Target, a DUF4274 domain-containing protein from Erysipelotrichaceae (possibly one domain of it): MTYEDMQKQIDQYNWDDVFEFVKNLLNEPLCDLALAIKIFYLGDGYGFLINGNSCQNAWNTLMQKLYQDILAGKYKNNHPYEIPLTKVQVYKMKKMNIPPVFYEGYEGD

Starting binder, a 120-residue nanobody numbered sequentially rather than by an antibody scheme: QVQLQESGGGLVQAGGSLRLSCAASGSISSFNSVDWDRQAPGKQRELVATIERNGEAFYADSVKGRFTISRDNAKNTVYLQMNSLKPEDTAVYYCNALKIDRGSVKTNYWGQGTQVTVSS

This is the structural model for those sequences.
């Protein structure tokens, strides 16, 4: 599966579906930090970060694992990306001490 | 493709009021946020106020309680009501609209700015 194929598939993914496809995509060798962050925010990562995660469901389990993997450095900066957040959203994340990887983006080298 | 036009600036005495308008050539309801920024001579541009798509407003500490941001979706216009103006509010005020597409692509649209001058 090419990087472009992974991007197209996640753009078309129905988030009301079961999450096995997303889990498999996140474990593909070509999945980098740009794609992991994209998946995180498409799955409502902002809501996950700001509103907490007290519910025990498949979505929360996926988001918790993805959050931890991003923070642990599982994914590498292979493609530039911007963070899909407003200035207010970034401000709120900084006030909550959310790790910078979730709002910095990557310009490329 | 979307164009923004600021208006309503001018000269006003300290303690006075002005209302700035930012008219968009397209629908403003699709923007994730619309900001008012300002830049005084020799200073960096700074955020003054923002309004989110959901109607939530945010203000810089220096203007909180004196300025109010609002929007009229039917007129595709965002407003900045500026009360109790001070000489330090003198600046060019810019409107900036942010759109975030699916696929996480950010696009900023900027107006050309409107001058606000507050005399003591």
């Amino acid at each position: 599966m090419t990087y472009e194929d992974m991007q197209k598939q996640i753009d078309q993914y129905n988030w009301d579906d079961v999450f096995e496809f997303v889990k498999n995509l996140l474990n593909e060798p070509l999945c980098d930090l740009a794609l992991a962050i994209k998946i995180f925010y498409l799955g409502d990562g902002y809501g996950f970060l700001i509103n907490g995660n007290s519910c025990q469901n498949a979505w929360n389990t996926l988001m918790q694992k993805l959050y931890q993997d991003i923070l642990a450095g599982k994914y590498k900066n292979n493609h530039p990306y911007e963070i899909p957040l407003t200035k207010v959203q970034v401000y709120k994340m900084k006030k909550m001490n959310i790790p910078p990887v979730f709002y910095e983006g990557y310009e490329g080298d | 493709q979307v164009q923004l036009q600021e208006s309503g600036g001018g000269l006003v005495q300290a303690g006075g009021s002005l209302r700035l308008s930012c008219a968009a050539s397209g629908s403003i309801s699709s923007f994730n946020s619309v900001d008012w920024d300002r830049q005084a001579p020799g200073k960096q541009r700074e955020l003054v106020a923002t309004i989110e798509r959901n109607g939530e407003a945010f203000y810089a500490d220096s203007v909180k309680g004196r300025f109010t941001i609002s929007r009229d979706n039917a007129k595709n216009t965002v407003y900045l009501q500026m009360n109790s103006l001070k000489p330090e509010d003198t600046a060019v005020y810019y409107c900036n609209a942010l759109k975030i597409d699916r696929g996480s692509v950010k696009t900023n649209y900027w107006g050309q700015g409107t001058q606000v001058t507050v005399s003591s």

The site on the target comprises a loop from E82 to T86 and the helical residues D11, K38, Y41, L42, K87, V88, Q89, Y91 and K92. At the outset, the binder's CDR3 lies along the loop, CDR1 reaches T86, and CDR2 meets T86, V88, Y91 and K92. The binder's D35 and D37 form salt bridges with target K87. All structures and binding effects described here are computed, not measured.

What is the verdict on K106V, in CDR3?

Result: Neutral, by prediction. The binder's lysine rests against target E82 and P84 and hydrogen-bonds to the backbone of I83 and L85. Valine keeps only the packing, so those bonds seem dispensable. The starting design stays.

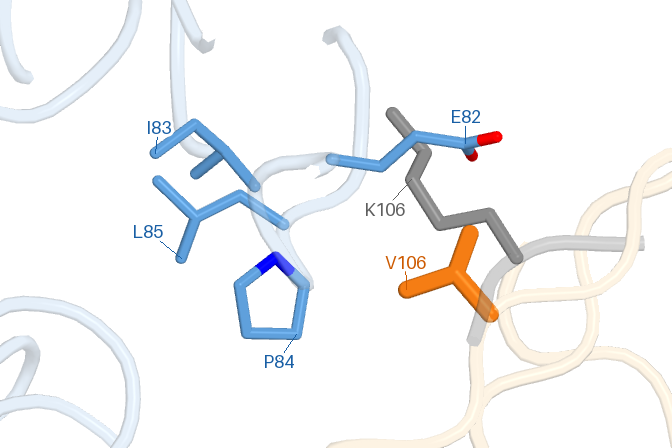
K106V beside target E82, I83, P84 and L85, with the old side chain gray, the new one orange and target residues blue. The close-ups each come from a single predicted structure, whose polar contacts are dashed; the description keeps to bonds found in a majority of the models.

How does the variant with I100Y and K106V, both in CDR3, fare against the starting design?

Result: It is predicted to fare worse. The binder's I100 lies against target P84 and L85, but the variant cannot be placed reliably. Since K106V alone is neutral, tyrosine is the likely cause, perhaps too bulky for this spot.

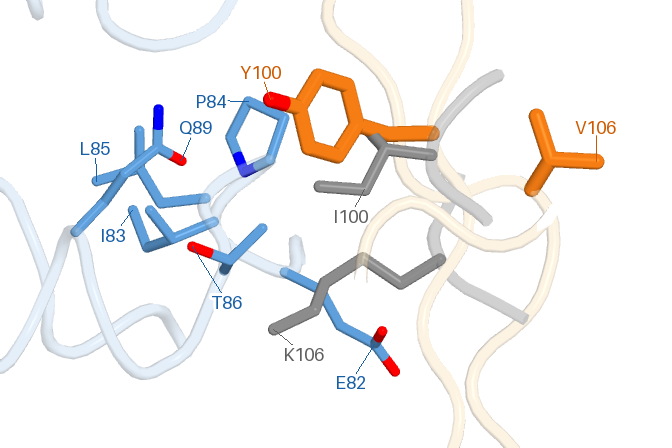
I100Y and K106V with target E82 through T86 and Q89.

Are G103R and V105Y together, in CDR3, a gain, a loss or neutral?

Result: A predicted gain. The binder's G103 only grazes target D11 and K38, and V105 has no steady partner. Arginine lies against D11 while its backbone hydrogen-bonds to K38, and tyrosine brushes both. The larger side chains plausibly extend the interface onto these helical residues. Both substitutions are carried forward.

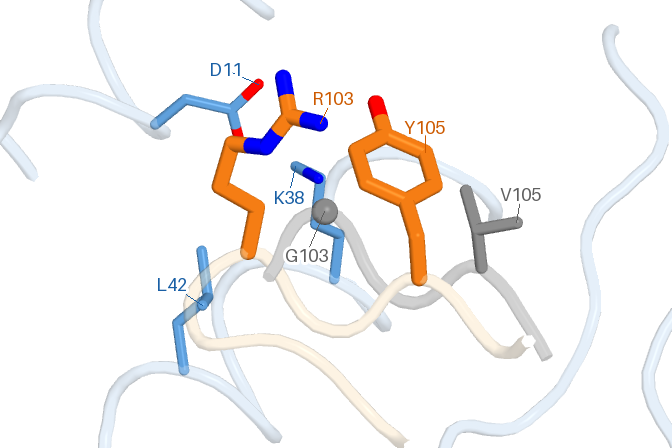
G103R and V105Y near target D11, K38 and L42.

Could you tell me whether R103E with S104I, in CDR3, improves predicted affinity?

Result: No, predicted affinity drops. The binder's R103 contacts target D11 and K38, and S104 contacts P84; the variant has no dependable pose. Glutamate may be repelled by acidic D11, or branched isoleucine may crowd the site.

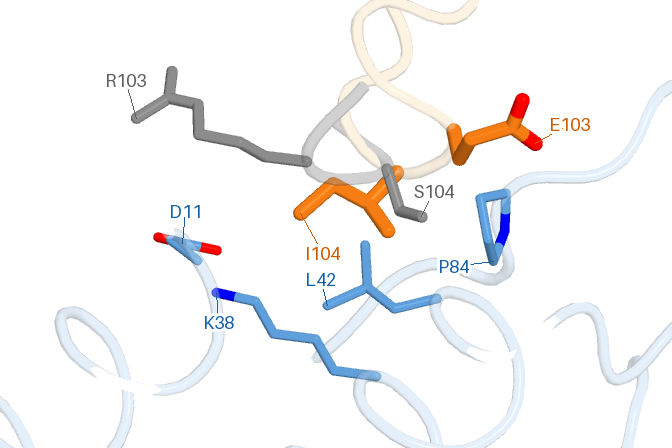
S104I and R103E with target D11, K38, L42 and P84.

How would S33N in CDR1, with K106W in CDR3, change the interaction?

Result: It would weaken it, the prediction says. The binder's S33 sits against target T86, while K106 touches P84 and bonds to the I83 backbone. Both replacements add bulk beside the target loop, but with the variant's placement uncertain, neither can be singled out.

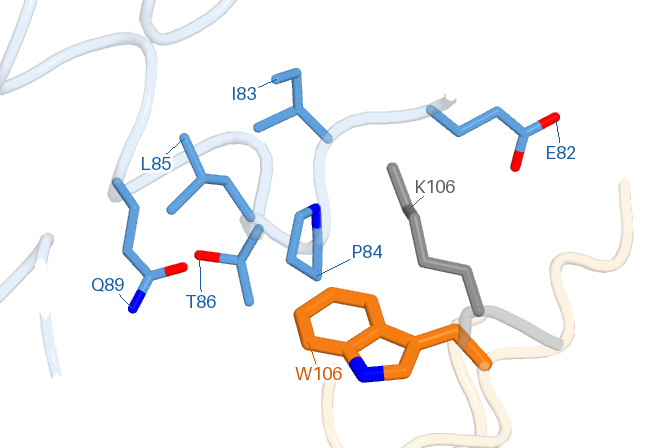
K106W with target E82 through T86 and Q89.

True or false: S33D alone makes a weaker predicted binder.

Result: True, it is predicted to be weaker. Aspartate still touches target T86, as serine does, but the binder's E52 stops packing there. Another negative charge near the binder's D35 and E52 may be unwelcome where a small, neutral residue fits.

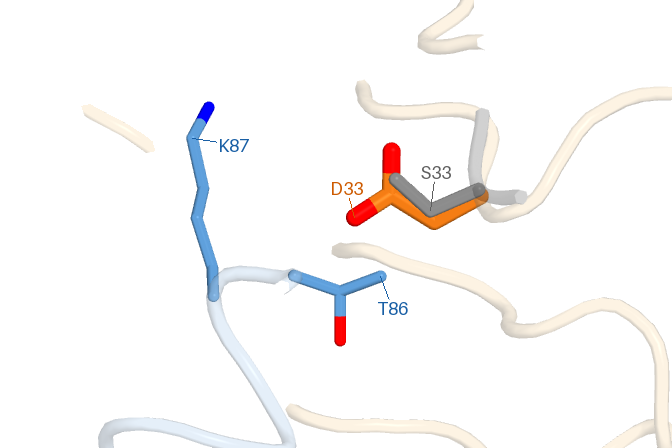
S33D beside target T86 and K87.

What is the verdict on N32T in CDR1, with L98Y in CDR3?

Result: Detrimental, by prediction. The binder's N32 skims target T86 and L98 presses against it. No trustworthy pose emerges for the variant. An aromatic ring may not fit where leucine does, though this pair alone cannot show that.

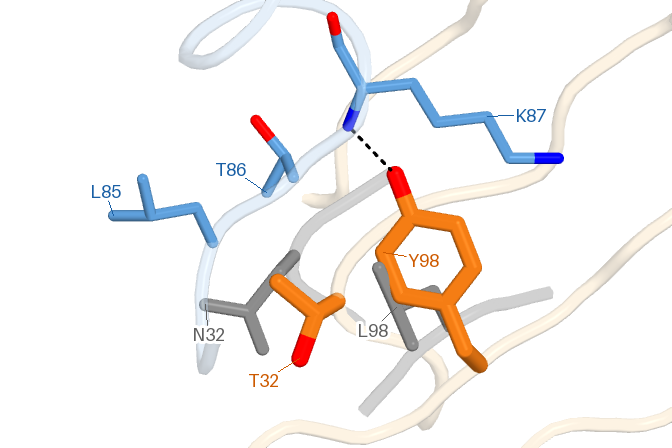
L98Y and N32T with target L85, T86 and K87.

How does S104N, in CDR3, fare against the best design so far?

Result: It is predicted to fare better. Serine touches only target P84. Asparagine keeps that contact, adds L42 and hydrogen-bonds to the Y41 backbone, while the binder's Y105 gains a hydrogen bond to D11. The longer polar side chain seems to anchor this stretch of CDR3. S104N is carried forward.

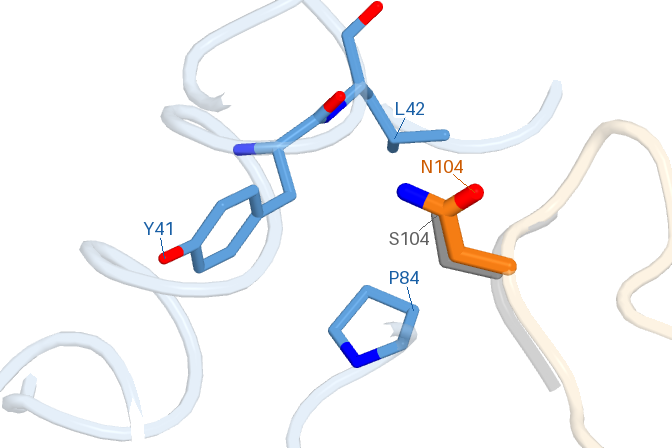
S104N with target Y41, L42 and P84.

Are L98E and Y105F together, in CDR3, a gain, a loss or neutral?

Result: A large predicted loss. Phenylalanine lacks the hydroxyl of the binder's Y105, and the hydrogen bonds to target D11 and K38 vanish. Glutamate keeps leucine's contact with T86 and reaches K87, bonding to its backbone, while neighbouring contacts rearrange. The lost bonds and a charge in leucine's place could both be costly.

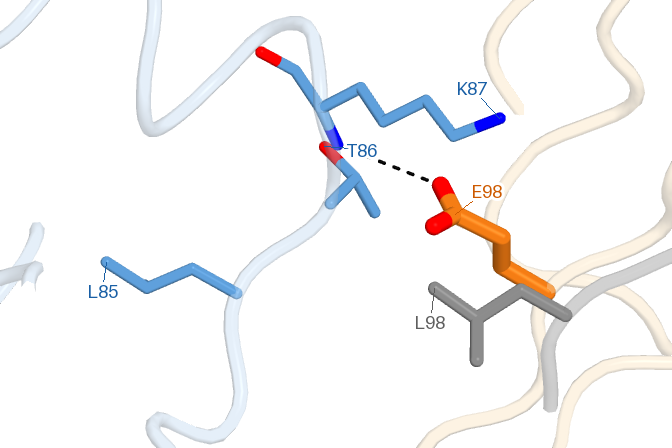
L98E beside target L85, T86 and K87.

Could you tell me whether R103L with K106V, in CDR3, improves predicted affinity?

Result: Yes, predicted affinity improves. Leucine lies against target D11 as arginine does, with a backbone hydrogen bond to K38, so position 103 evidently needs no positive charge. Valine gives up lysine's bond to the I83 backbone but rests on E82 as well as P84. The binder's Y105 also settles against D11. Closer packing may explain the gain, and both substitutions are carried forward.

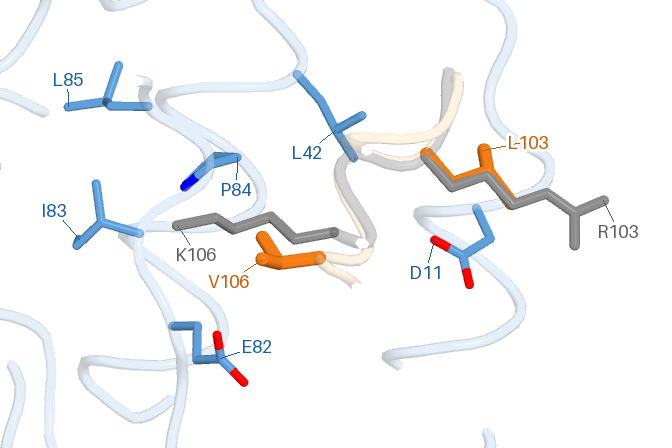
K106V and R103L with target D11, L42 and E82 through L85.

How would N32T alone, in CDR1, change the interaction?

Result: It is predicted to change little. Threonine, like asparagine, hardly reaches target T86. The binder's T50 and F58 gain contact with V88, while E52 loses its packing on T86 and E56 its salt bridge to K92. N32T is not kept, but its neutrality points to L98Y in the earlier pairing.

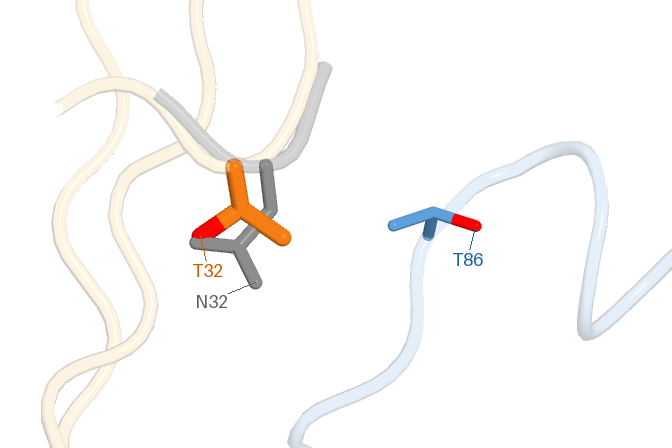
N32T near target T86.

True or false: E56Y in CDR2, with L98E in CDR3, makes a weaker predicted binder.

Result: True, it is predicted to be far weaker. The binder's E56 touches target V88 and forms a salt bridge with K92, which tyrosine cannot do. L98E again puts charge against T86. The variant's pose is unresolved, so either may be responsible.

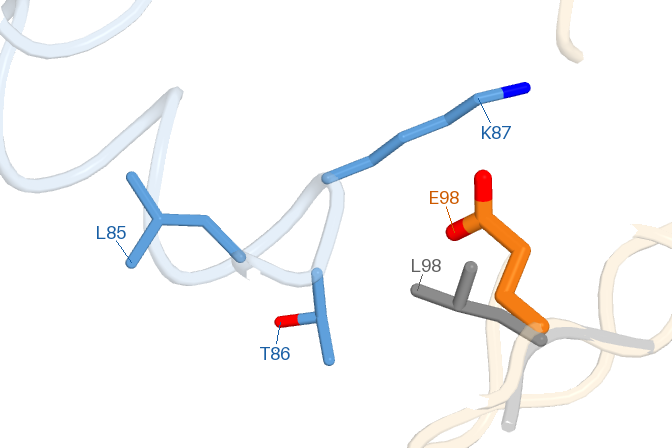
L98E laid onto the earlier design's pose, with target L85, T86 and K87.

What is the verdict on S33D in CDR1, with L103Y in CDR3?

Result: Strongly detrimental, by prediction. The binder's S33 meets target T86 and L103 meets D11 and K38, but the variant finds no convincing pose. S33D is already unfavorable alone, so tyrosine's share is unclear.

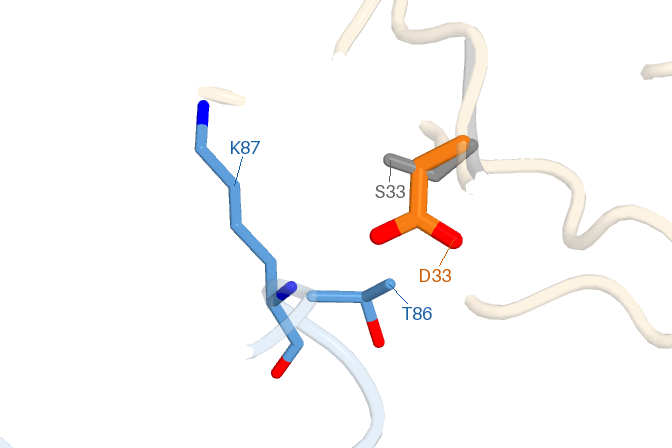
S33D laid onto the earlier design's pose, with target T86 and K87.

How does S33D with L103H fare against the best design so far?

Result: It is predicted to fare far worse. Histidine offers target D11 a smaller polar ring in place of leucine, and again no reliable pose results. The recurring aspartate beside target T86 is a suspect, though histidine may contribute.

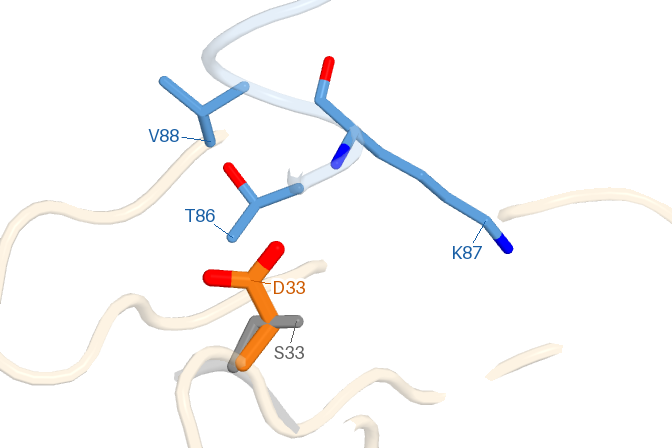
S33D laid onto the earlier design's pose, with target T86, K87 and V88.

Are F58W in CDR2 and L98R in CDR3 together a gain, a loss or neutral?

Result: A predicted loss. Tryptophan lies against target Y91 just as phenylalanine does. Arginine abandons leucine's contact with T86 for a salt bridge to E82 and hydrogen bonds to the I83 and L85 backbone, and the binder's N108 also bonds to E82. These additions do not explain the loss; perhaps they fail to repay the missing nonpolar contact.

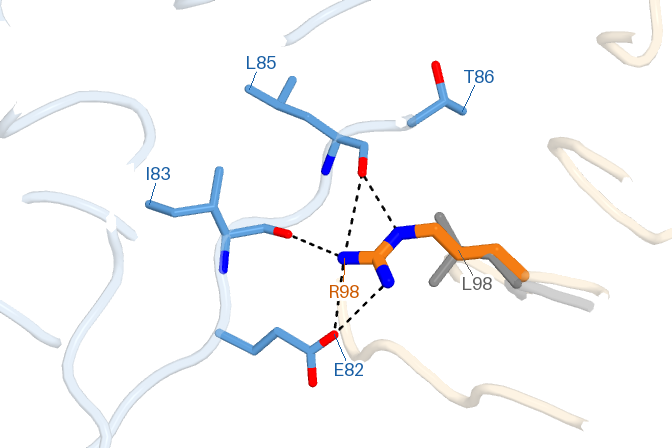
L98R with target E82, I83, L85 and T86.

Could you tell me whether E52R in CDR2, with Y105W in CDR3, improves predicted affinity?

Result: No, predicted affinity drops sharply. The binder's E52 hydrogen-bonds to target T86 and touches V88, while Y105 bonds to D11 and K38. The variant cannot be positioned with confidence. Arginine reverses the charge near target K87 and K92, and tryptophan lacks the hydroxyl; either could hurt.

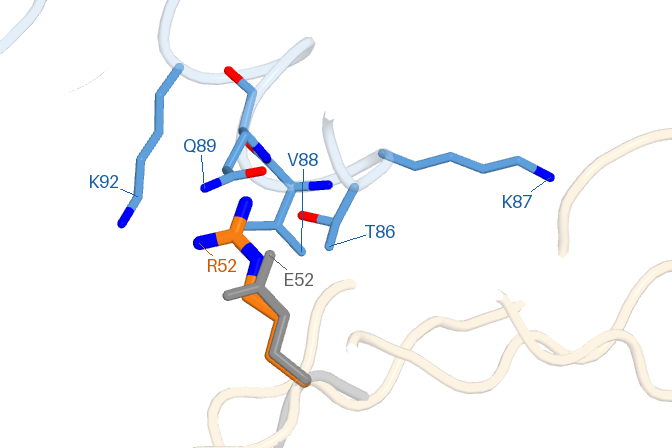
E52R laid onto the earlier design's pose, with target T86, K87, V88, Q89 and K92.

How would N104G and V106R, in CDR3, change the interaction?

Result: They would weaken it greatly, the prediction says. Glycine loses asparagine's hold on target Y41 and L42 and only grazes P84, and the binder's Y105 lets go of D11. Arginine trades valine's contact with P84 for a salt bridge to E82 and bonds to the I83 and L85 backbone, apparently too little to compensate.

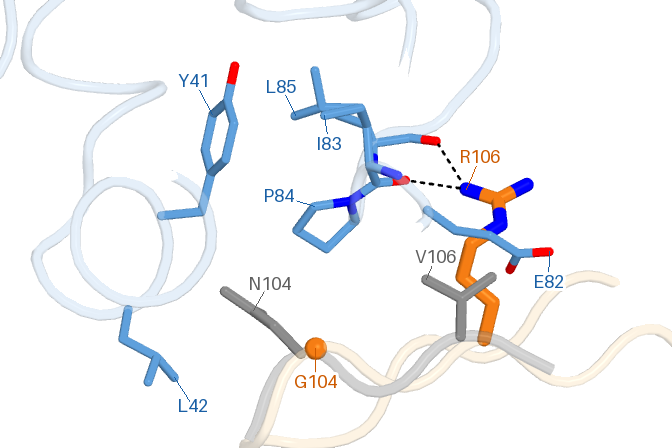
V106R and N104G with target Y41, L42 and E82 through L85.

True or false: E52L in CDR2, with Y105I in CDR3, makes a weaker predicted binder.

Result: True, it is predicted to be much weaker. Neither nonpolar side chain can reproduce the hydrogen bonds from the binder's E52 to target T86 or from Y105 to D11 and K38. That is a plausible cause, though the variant has no secure pose to confirm it.

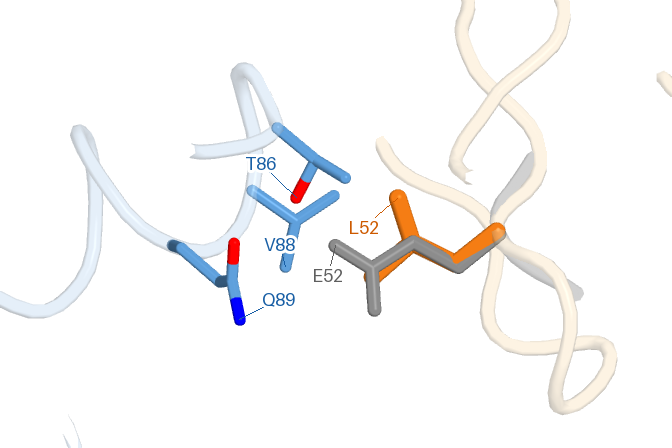
E52L laid onto the earlier design's pose, with target T86, V88 and Q89.

What is the verdict on L103F with N104G, in CDR3?

Result: Strongly detrimental, by prediction. Phenylalanine preserves leucine's contacts with target D11 and K38. Glycine loses the bond to Y41 and scarcely reaches L42 or P84, and the binder's Y105 again releases D11. The repeated pattern suggests that N104 helps position its neighbour.

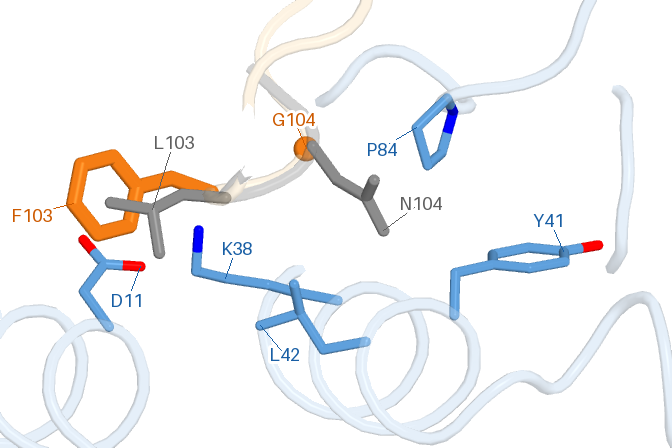
L103F and N104G with target D11, K38, Y41, L42 and P84.

The best design overall carries G103L, S104N, V105Y and K106V, all in CDR3. It has a confidently modelled interface and is predicted to bind far better than the start.

Final sequence: QVQLQESGGGLVQAGGSLRLSCAASGSISSFNSVDWDRQAPGKQRELVATIERNGEAFYADSVKGRFTISRDNAKNTVYLQMNSLKPEDTAVYYCNALKIDRLNYVTNYWGQGTQVTVSS

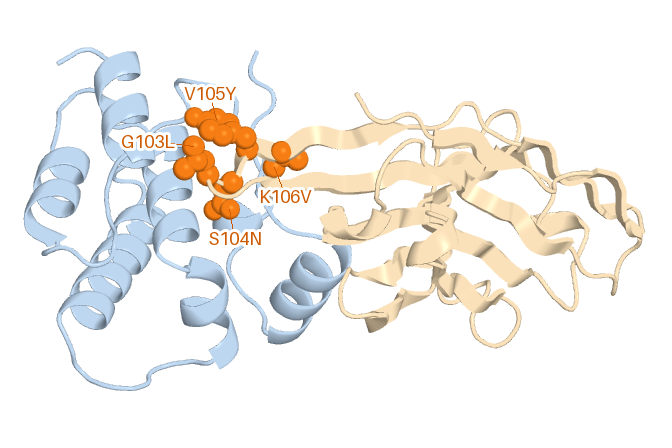
The final complex, with the target pale blue, the binder pale orange and side chains that differ from the start as orange spheres.

The predictions favor a binder that grips the target loop while reaching the helical residues beside it. In CDR3, they favor aliphatic side chains at 98 against target T86, at 100 against P84 and L85, at 103 against D11, and at 106 against E82 and P84. Asparagine at 104, bonding to the Y41 backbone, has the clearest individual support, and tyrosine at 105 supplies hydrogen bonds to D11 and K38.

Elsewhere, they favor keeping a small, neutral residue at 33 and glutamate at 52 beside target T86, glutamate at 56 opposite K92, and phenylalanine at 58 against Y91. The binder's D35 and D37 pair with K87 in the final model, though neither is varied.

The predictions argue against aspartate at 33 and tyrosine at 100. On evidence from paired substitutions only, they also disfavor glycine at 104, charge or an aromatic ring at 98, and replacing E52 or Y105. Extra salt bridges to target E82 do not make up for the changes that accompany them.